# Side-chain swaps in a minibinder against a DUF4352 protein

The surface this binder covers, on a DUF4352 domain-containing protein from Micrococcaceae, consists of a helical patch, neighbouring loops rich in tyrosines and polar groups, and part of the N-terminal segment. The 76-residue minibinder meets it mainly through its first helix. All structures and outcomes here are computed predictions, untested by experiment.

Target sequence: MKYKRSLSALALMASLGLSLSACGGSPSAAATSPNVESLAPSTPSPSASPEVKKSPRGNIIKALAQPATITDLTANKPLVTFTVNSIKANVPCTGPYPDPVENGHIVVLDVTIQTTPDLARTDGGYDSFDMNATMFKFVGANGTTFNGNLGTQAAYSCLPDEQQIGVNGKGVGPGEKVKGKIAIDVPATKGTLIFKSYLTSGSSGWEWAF

Starting binder sequence: DELKQKTKYFKRWVRDMLQPHFDEAVAEIKAAAAKLDFSGATKVDEFEVRNYASGRTVTAQIWVDKDGNLVPVVKQ

Modelled complex:
């Protein structure tokens, strides 16, 4: 019994990903949510690290192993700390049944995510933090944003389950810490990955060059 | 079983695609499914997807078509 992947079905899903622009989806639905780190560099106590570097796109520039934080600025309480520990480009897939790579190359992020009990404070449905390939954009070394979806079937099938974050289909709940990998299907082995979280209002995110 | 493992990956993919832009993702999945022939297709999973940003849900299904391809369907 072998699965087959139709170019038609795959093209439709890739088209779906291409049609999902970030330009309208974030701003109003999360307006009651915590602010992104770029609006307030690590709360009102910016003594040792006086400036947050931002890209021309308005995203917070992060180095590998440098923590990023999401803080509820109204309550002045930290919600999430997440760190991209490494980025390994052009990774061959080692999972049991990998789908063919669609955009060109697999990049693997090694991440640590830690949430606080205060993440549970949101009404209505925010009780977790998720970080997955569909939440990323790619900007090439020449400054051109890739229009395709990085969260392809290949990204999800590339690595064994035990290595991946989010295998259970859930985000990271309050007061938890997880470590694992995120595979991302990208068009080139160098560039910038941009992450945006649904927990933050506004358009700013975080980015890593590799 | 290869199909079972592939369905697991596909389910995660469907859940995640319905997060960033829920309405657009639902509409695109429905439009794509409307163009497909489900003759000889078998439903292999059905589950709810909750969009974290809006609190809205859809019922998602995973089908295997006659050629062995996995196809998502949303119901509302």
């Amino acid at each position: 019994m072998k699965y087959k992947r139709s170019l038609s079905a795959l093209a439709l899903m890739a088209s779906l990903g291409l049609s999902l622009s970030a330009c309208g989806g974030s701003p109003s639905a999360a307006a009651t949510s915590p602010n992104v780190e770029s609006l307030a560099p690590s709360t009102p106590s910016p003594s040792a690290s006086p400036e947050v570097k931002k890209s021309p796109r308005g995203n917070i520039i992060k180095a590998l192993a440098q923590p990023a934080t999401i803080t509820d600025l109204t309550a002045n309480k930290p919600l999430v700390t997440f760190t991209v520990n490494s980025i390994k480009a052009n990774v061959p897939c080692t999972g049991p049944y990998p789908d063919p790579v669609e955009n060109g190359h697999i990049v693997v992020l090694d991440v640590t995510i830690q949430t606080t009990p205060d993440l549970a404070r949101t009404d209505g449905g925010y009780d977790s933090f998720d970080m997955n390939a569909t939440m990323f954009k790619f900007v090439g070394a020449n400054g051109t944003t890739f229009n395709g979806n990085l969260g392809t079937q290949a990204a999800y099938s590339c690595l064994p389950d035990e290595q991946q974050i989010g295998v259970n289909g859930k985000g990271v709940g309050p007061g938890e810490k997880v470590k694992g990998k995120i595979a991302i299907d990208v068009p080139a082995t160098k560039g910038t990955l941009i992450f945006k979280s649904y927990l933050t209002s506004g358009s700013s995110g975080w980015e890593w060059a590799f | 079983d290869e199909l079972k493992q592939k369905t697991k990956y596909f389910k995660r993919w469907v859940r995640d695609m319905l997060q960033p832009h829920f309405d657009e993702a639902v509409a695109e999945i429905k439009a794509a499914a409307a163009k497909l022939d489900f003759s000889g297709a078998t439903k292999v999973d059905e589950f709810e997807v909750r969009n974290y940003a809006s609190g809205r849900t859809v019922t998602a299904q995973i089908w295997v078509d006659k050629d062995g391809n996995l196809v998502p369907v949303v119901k509302q």

Each trial alters the working design, the best variant so far, and is compared with it. Residues numbered above 76 belong to the target; lower numbers belong to the binder unless marked otherwise.

## Y9N

Consider Y9N, which is predicted to improve binding. In the first helix, Tyr9 lies against target Tyr156 and Ser157, whereas Asn9 touches only Ser157. A small polar side chain may suit this spot better than a bulky ring, despite the lost contact. The swap is carried forward.

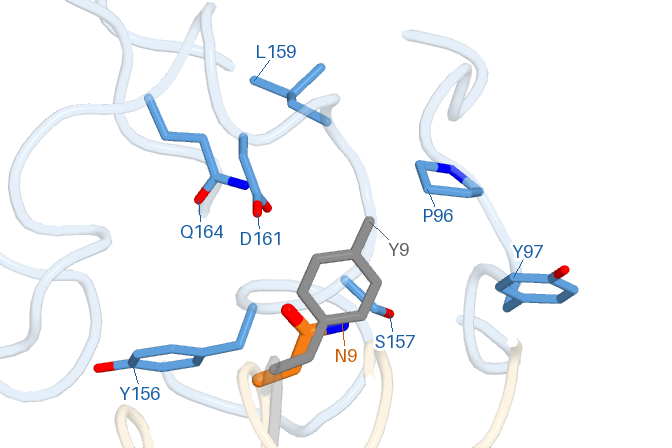
Y9N, with the old side chain in gray, the new in orange and target residues, including Tyr156 and Ser157, in blue. These views use one predicted model apiece and draw its polar contacts as dashes; the text goes by what most predictions agree on, which may be fewer bonds.

## K8R/E24M

The expectation is that K8R/E24M leaves binding about the same. Arg8 preserves the lysine's salt bridge to Asp161. In the second helix, Met24 keeps the glutamate's contact with target Leu20 and adds target Cys23, to no evident benefit. Neither swap is kept.

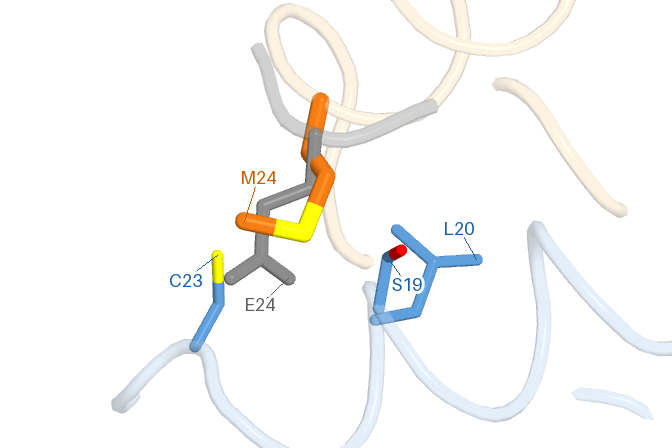
E24M beside target Ser19, Leu20 and Cys23.

## N69W

With N69W introduced, predicted affinity holds steady. Asparagine and tryptophan both rest on target Ser6 from the third strand, so the large ring apparently finds little more to bury. Asn69 stays.

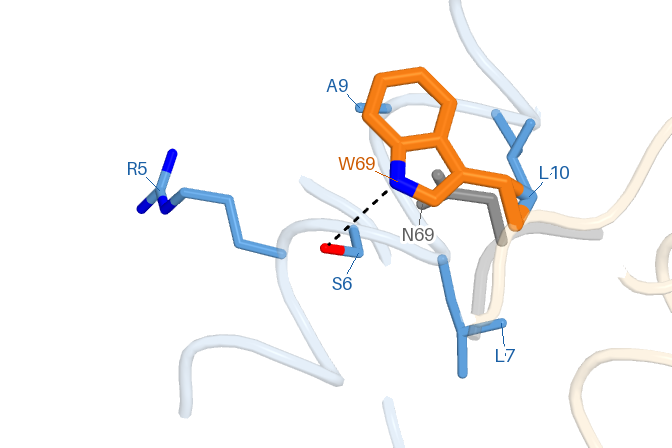
N69W with target Arg5, Ser6 and Leu7.

## N51S

Versus the working design, N51S is modelled to bind better. Neither residue at this first-strand position contacts the target consistently. Elsewhere, Trp13 gains contact with Thr152 and Gln19 with Tyr198. The effect may be indirect, since local contacts do not explain it. Ser51 joins the working design.

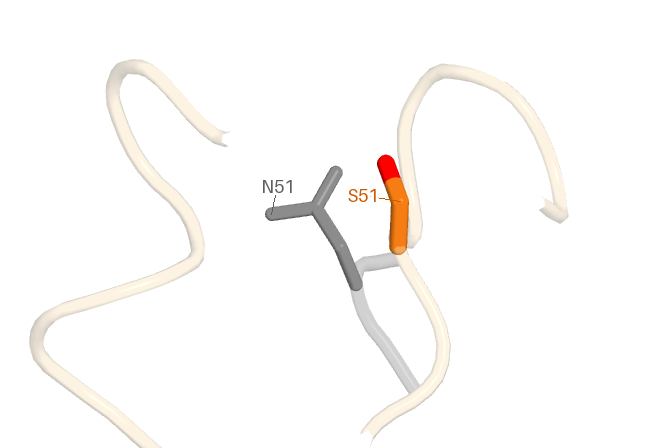
N51S, with no target residue near enough to be drawn.

## Q5M

Consider Q5M, which leaves predicted binding much as it is. The binder shifts, and Met5 retains the glutamine's packing against Pro96 and Tyr97 but loses its hydrogen bond to Asp161. That bond therefore seems dispensable, although the working design keeps Gln5.

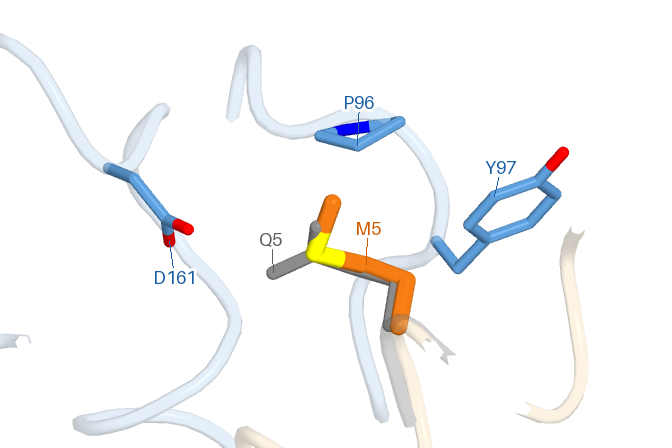
Q5M among target Pro96, Tyr97 and Asp161.

## W13S/V71M

The prediction is that W13S/V71M weakens binding. Trp13 lies across Thr152, Gln153 and Tyr156 and hydrogen-bonds to the Gly151 backbone. Ser13 bonds to Gln153 and still touches Tyr156, but offers far less surface, and Phe10 also leaves Gln153. Position 71, in the third strand, has no stable contact either way. Losing the indole is the likelier cause, though the pairing leaves this unproven. Both swaps are dropped.

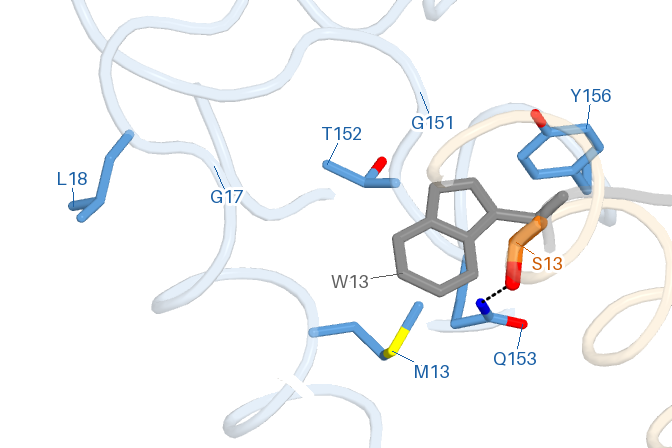
W13S against target Gly151, Thr152, Gln153 and Tyr156.

## Q5W/E28K

With Q5W/E28K in place, computed affinity falls. Trp5 spreads over Gly95, Pro96, Tyr97 and Ser157, trading the Asp161 hydrogen bond for one to the Tyr97 backbone. Glu28, in the second helix, only grazes target Ser19 and Leu20, whereas Lys28 bonds to the backbone of target Gly17. Meanwhile Lys6 loses Tyr97 and Trp13 loses Thr152, so the new contacts may come at the expense of existing packing. Neither swap can be blamed alone, and neither is kept.

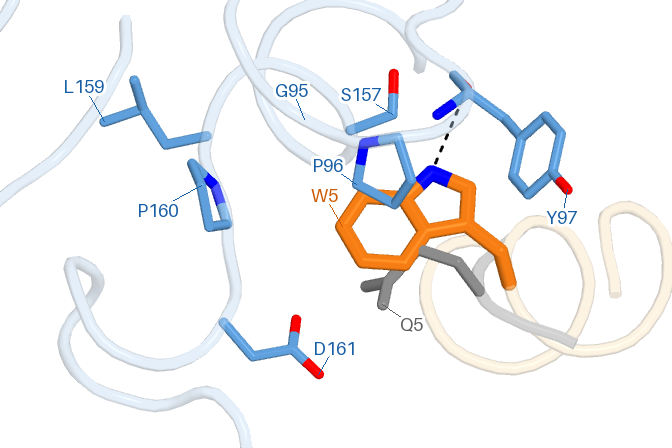
Q5W near target Gly95, Pro96, Tyr97 and Ser157.

## D16Q

Against the working design, D16Q is predicted to bind worse. Asp16, in the first helix, hydrogen-bonds to Asn132 and Tyr156, and through its backbone to Thr134. Gln16 keeps the Asn132 bond and gains one to Asp130, but loses the other two. The binder moves, and Arg12 loses its bond to Gln164. Removing a negative charge near Asp130 might seem helpful, yet the short carboxylate apparently fits this polar network better. Asp16 stays.

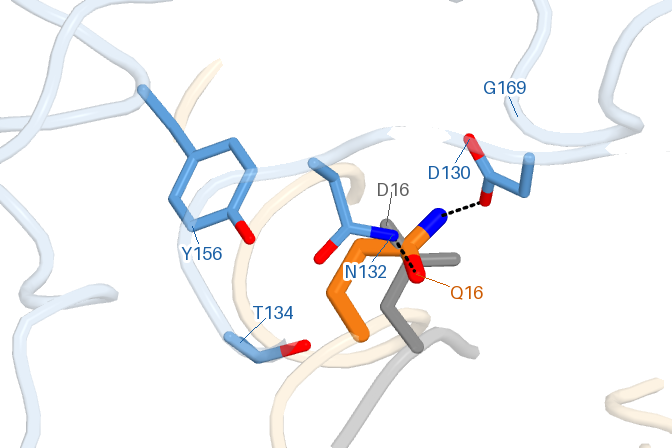
D16Q amid target Asp130, Asn132, Thr134 and Tyr156.

## R15Q

Consider R15Q, which has little effect on modelled binding. Both side chains merely brush Gly169 from the first helix, suggesting that the positive charge contributes little in this arrangement. The swap is set aside.

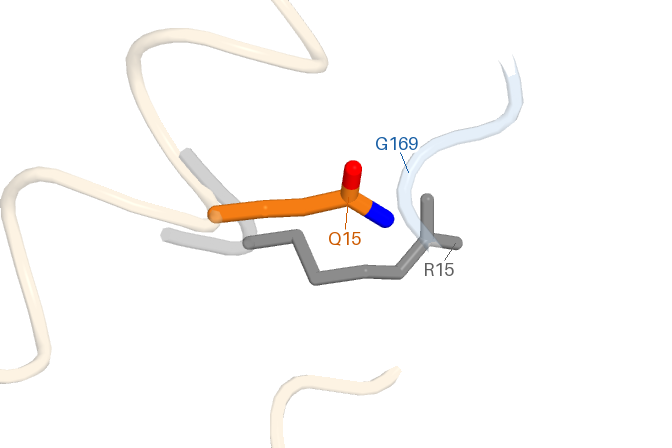
R15Q next to target Gly169.

## Q5R/R50K

Q5R/R50K is expected to weaken binding. Arg5 forms a salt bridge with Asp161 and bonds to the backbones of Pro96, Ser157 and Leu159, but gives up Tyr97. In the first strand, Lys50 loses the arginine's faint contact with Gly124. Along the first helix, Asn9 loses Ser157, Trp13 loses Thr152 and Asp16 loses its backbone bond to Thr134. Anchoring one end may unsettle the rest, though the two swaps are not separated here. The pair is discarded.

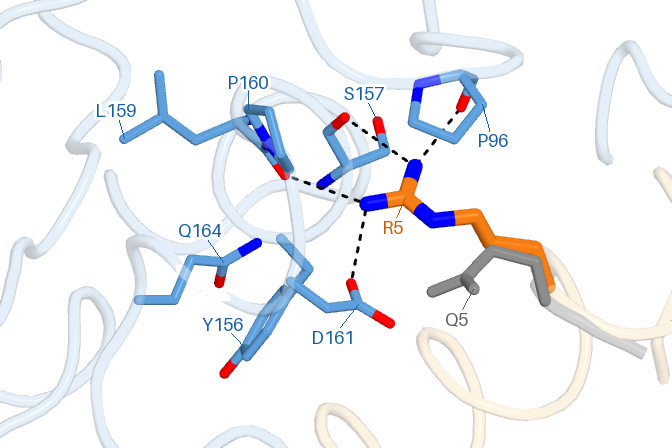
Q5R with target Pro96, Ser157, Leu159 and Asp161.

## F22T/A53K

With F22T/A53K introduced, predicted affinity drops. Position 22, in the second helix, makes no lasting target contact before or after. The loop residue Ala53 bonds through its backbone to Tyr126, whereas Lys53 has no stable partner. The binder repositions, gaining salt bridges from Lys6 to Asp99 and Arg15 to Asp130, while Trp13 loses Thr152 and Asp16 its bond to Thr134. Either the altered loop or poorer internal packing without Phe22 could be responsible. Neither swap is retained.

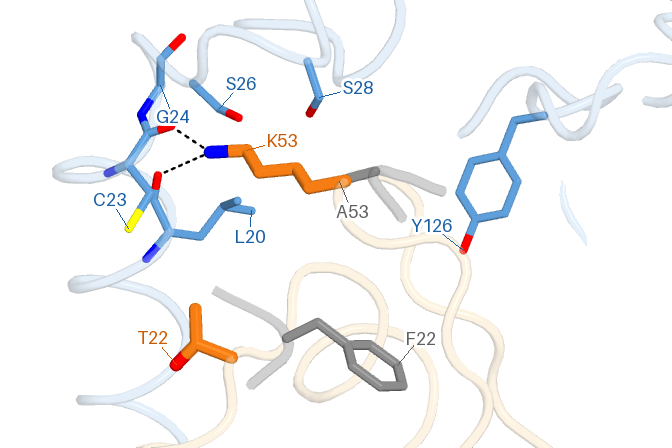
A53K and F22T with target Leu20, Cys23, Ser26 and Tyr126.

## Q19M

Compared with the working design, Q19M is computed to bind about equally well. Late in the first helix, Met19 exchanges the glutamine's contact with Tyr198 for Tyr126 and Asp130. As the binder shifts, His21 gains hydrogen bonds to Thr134 and Ala53 loses its bond to Tyr126. Gains and losses may cancel, and Gln19 remains.

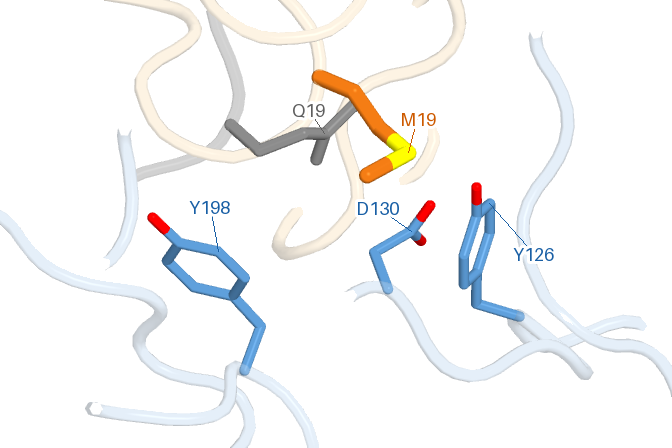
Q19M beside target Tyr126, Asp130 and Tyr198.

## P20T/R50K

Consider P20T/R50K, which improves predicted binding. Pro20, at the end of the first helix, only skims the target. Thr20 hydrogen-bonds to Thr134 and nestles against it and Met135, as suits a side chain bearing both a hydroxyl and a methyl group. The binder resettles, with His21 bonding to the Thr134 backbone and Glu24 engaging target Leu16 and Ser19, although Asp16 loses its backbone bond to Thr134.

Lys50 merely trades a glancing contact with Gly124 for one with Tyr126. Thr20 is thus the more plausible contributor, but it is never tested alone. Both swaps are carried forward.

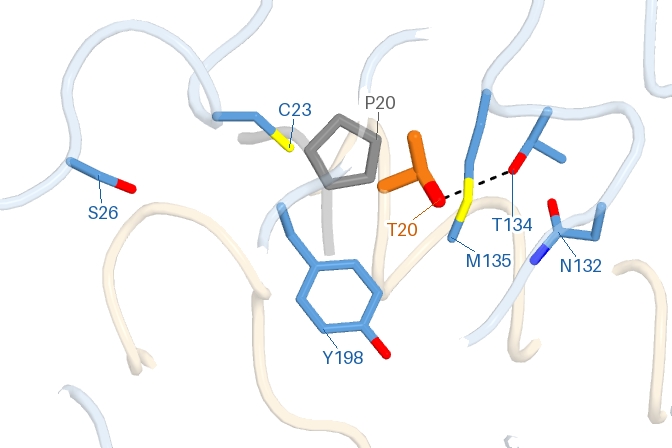
P20T near target Asn132, Thr134, Met135 and Tyr198.

## E2K

The expectation is that E2K leaves binding essentially unchanged. At the start of the first helix, either residue leans on Tyr97, so the sign of the charge seems unimportant. Lys6 gains a salt bridge to Asp99 without apparent reward. Glu2 stays.

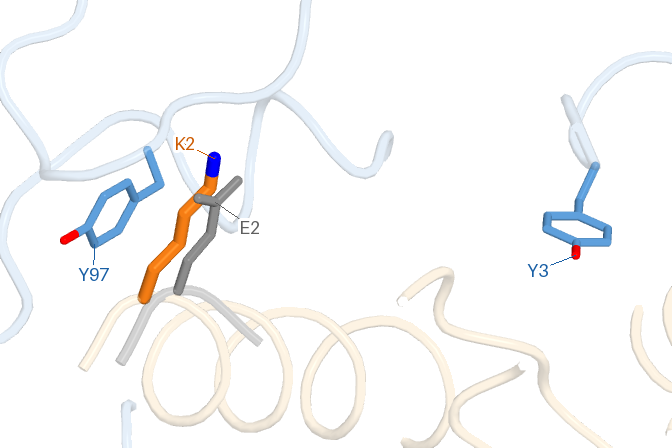
E2K with target Tyr3 and Tyr97.

## A53V/D67Q

With A53V/D67Q in place, modelled affinity holds about level. Ala53 by now only grazes target Ser26, and Val53 has no consistent contact; nor does either residue at loop position 67. The binder shifts and Glu24 releases target Leu16 and Ser19, suggesting that those contacts matter little. The pair is not adopted.

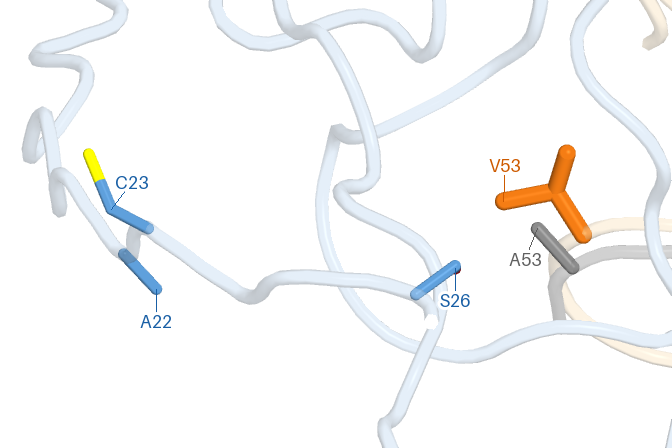
A53V beside target Ala22, Cys23 and Ser26.

## E2P

Versus the working design, E2P is predicted to bind similarly. Pro2 maintains the contact with Tyr97, though the binder moves and Glu24 loses its bond to target Ser19. Proline is often tolerated in a helix's first turn, which may apply here. The working design is unchanged.

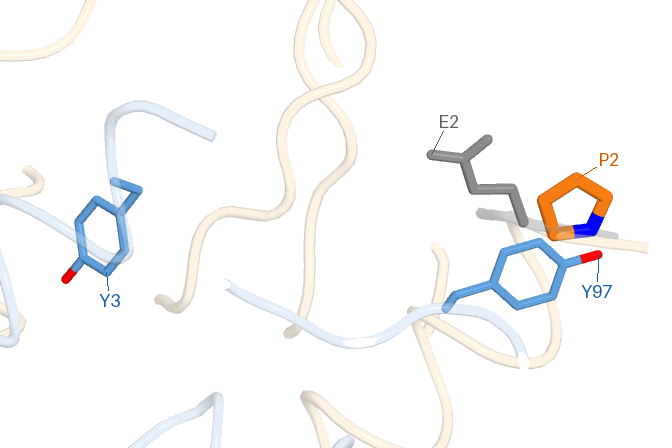
E2P alongside target Tyr3 and Tyr97.

## E24D

Consider E24D, which leaves computed binding about the same. Glu24 touches target Leu16 and hydrogen-bonds to target Ser19, whereas the shorter Asp24 scarcely reaches target Met13 and Leu16. These second-helix contacts again appear expendable. The swap is not kept.

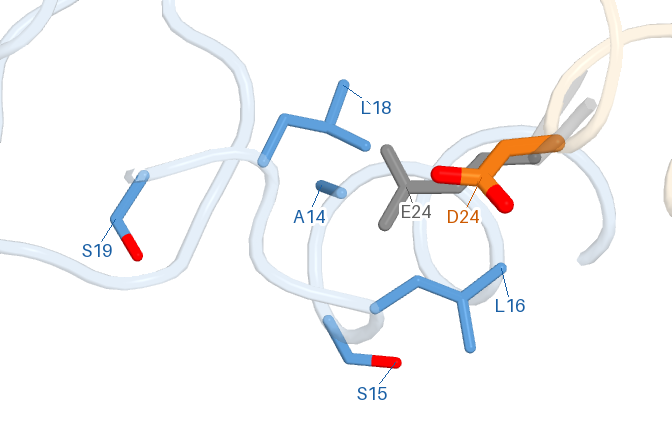
E24D near target Leu16, Leu18 and Ser19.

## The resulting design and the target's preferences

The best design overall carries Y9N/P20T/R50K/N51S. It is predicted to bind far better than the start, and its interface is modelled with confidence.

Final binder sequence: DELKQKTKNFKRWVRDMLQTHFDEAVAEIKAAAAKLDFSGATKVDEFEVKSYASGRTVTAQIWVDKDGNLVPVVKQ

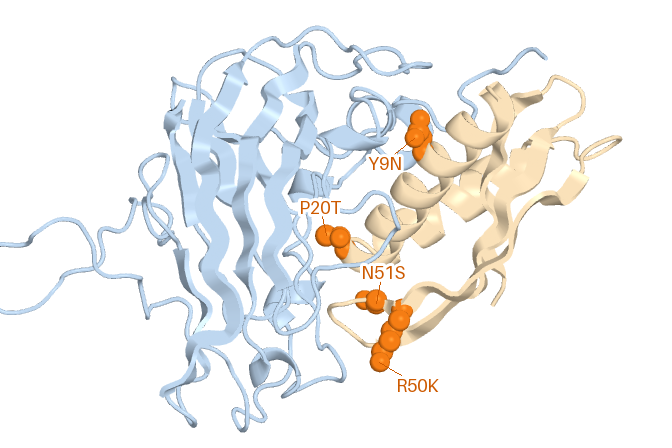
The final complex, with the target in pale blue, the binder in pale orange and side chains that differ from the start as orange spheres.

The predictions favor an interface carried by the first helix, with a short carboxylate at position 16 for Asn132 and Tyr156, and probably a large aromatic at 13 for the surface from Gly151 to Tyr156. Asparagine is preferred to tyrosine at 9, and either lysine or arginine at 8 pairs with Asp161. Threonine at 20, introduced together with Lys50, suits Thr134 and Met135, while serine is favored over asparagine at 51. Arg12 reaches Tyr156, Gln164 and Val167, and Tyr52 sits among Tyr126, Met135 and Tyr198, although neither binder residue is varied.

The predictions argue against glutamine at 16 and, on the weaker evidence of paired swaps, against serine at 13, tryptophan or arginine at 5, and F22T/A53K. The swaps tried at positions 2, 15, 19, 24 and 69 make little difference. Overall, they favor preserving the fit of Trp13 and Asp16, flanked by compact polar residues at 9 and 20, over adding bulk or salt bridges around the rim.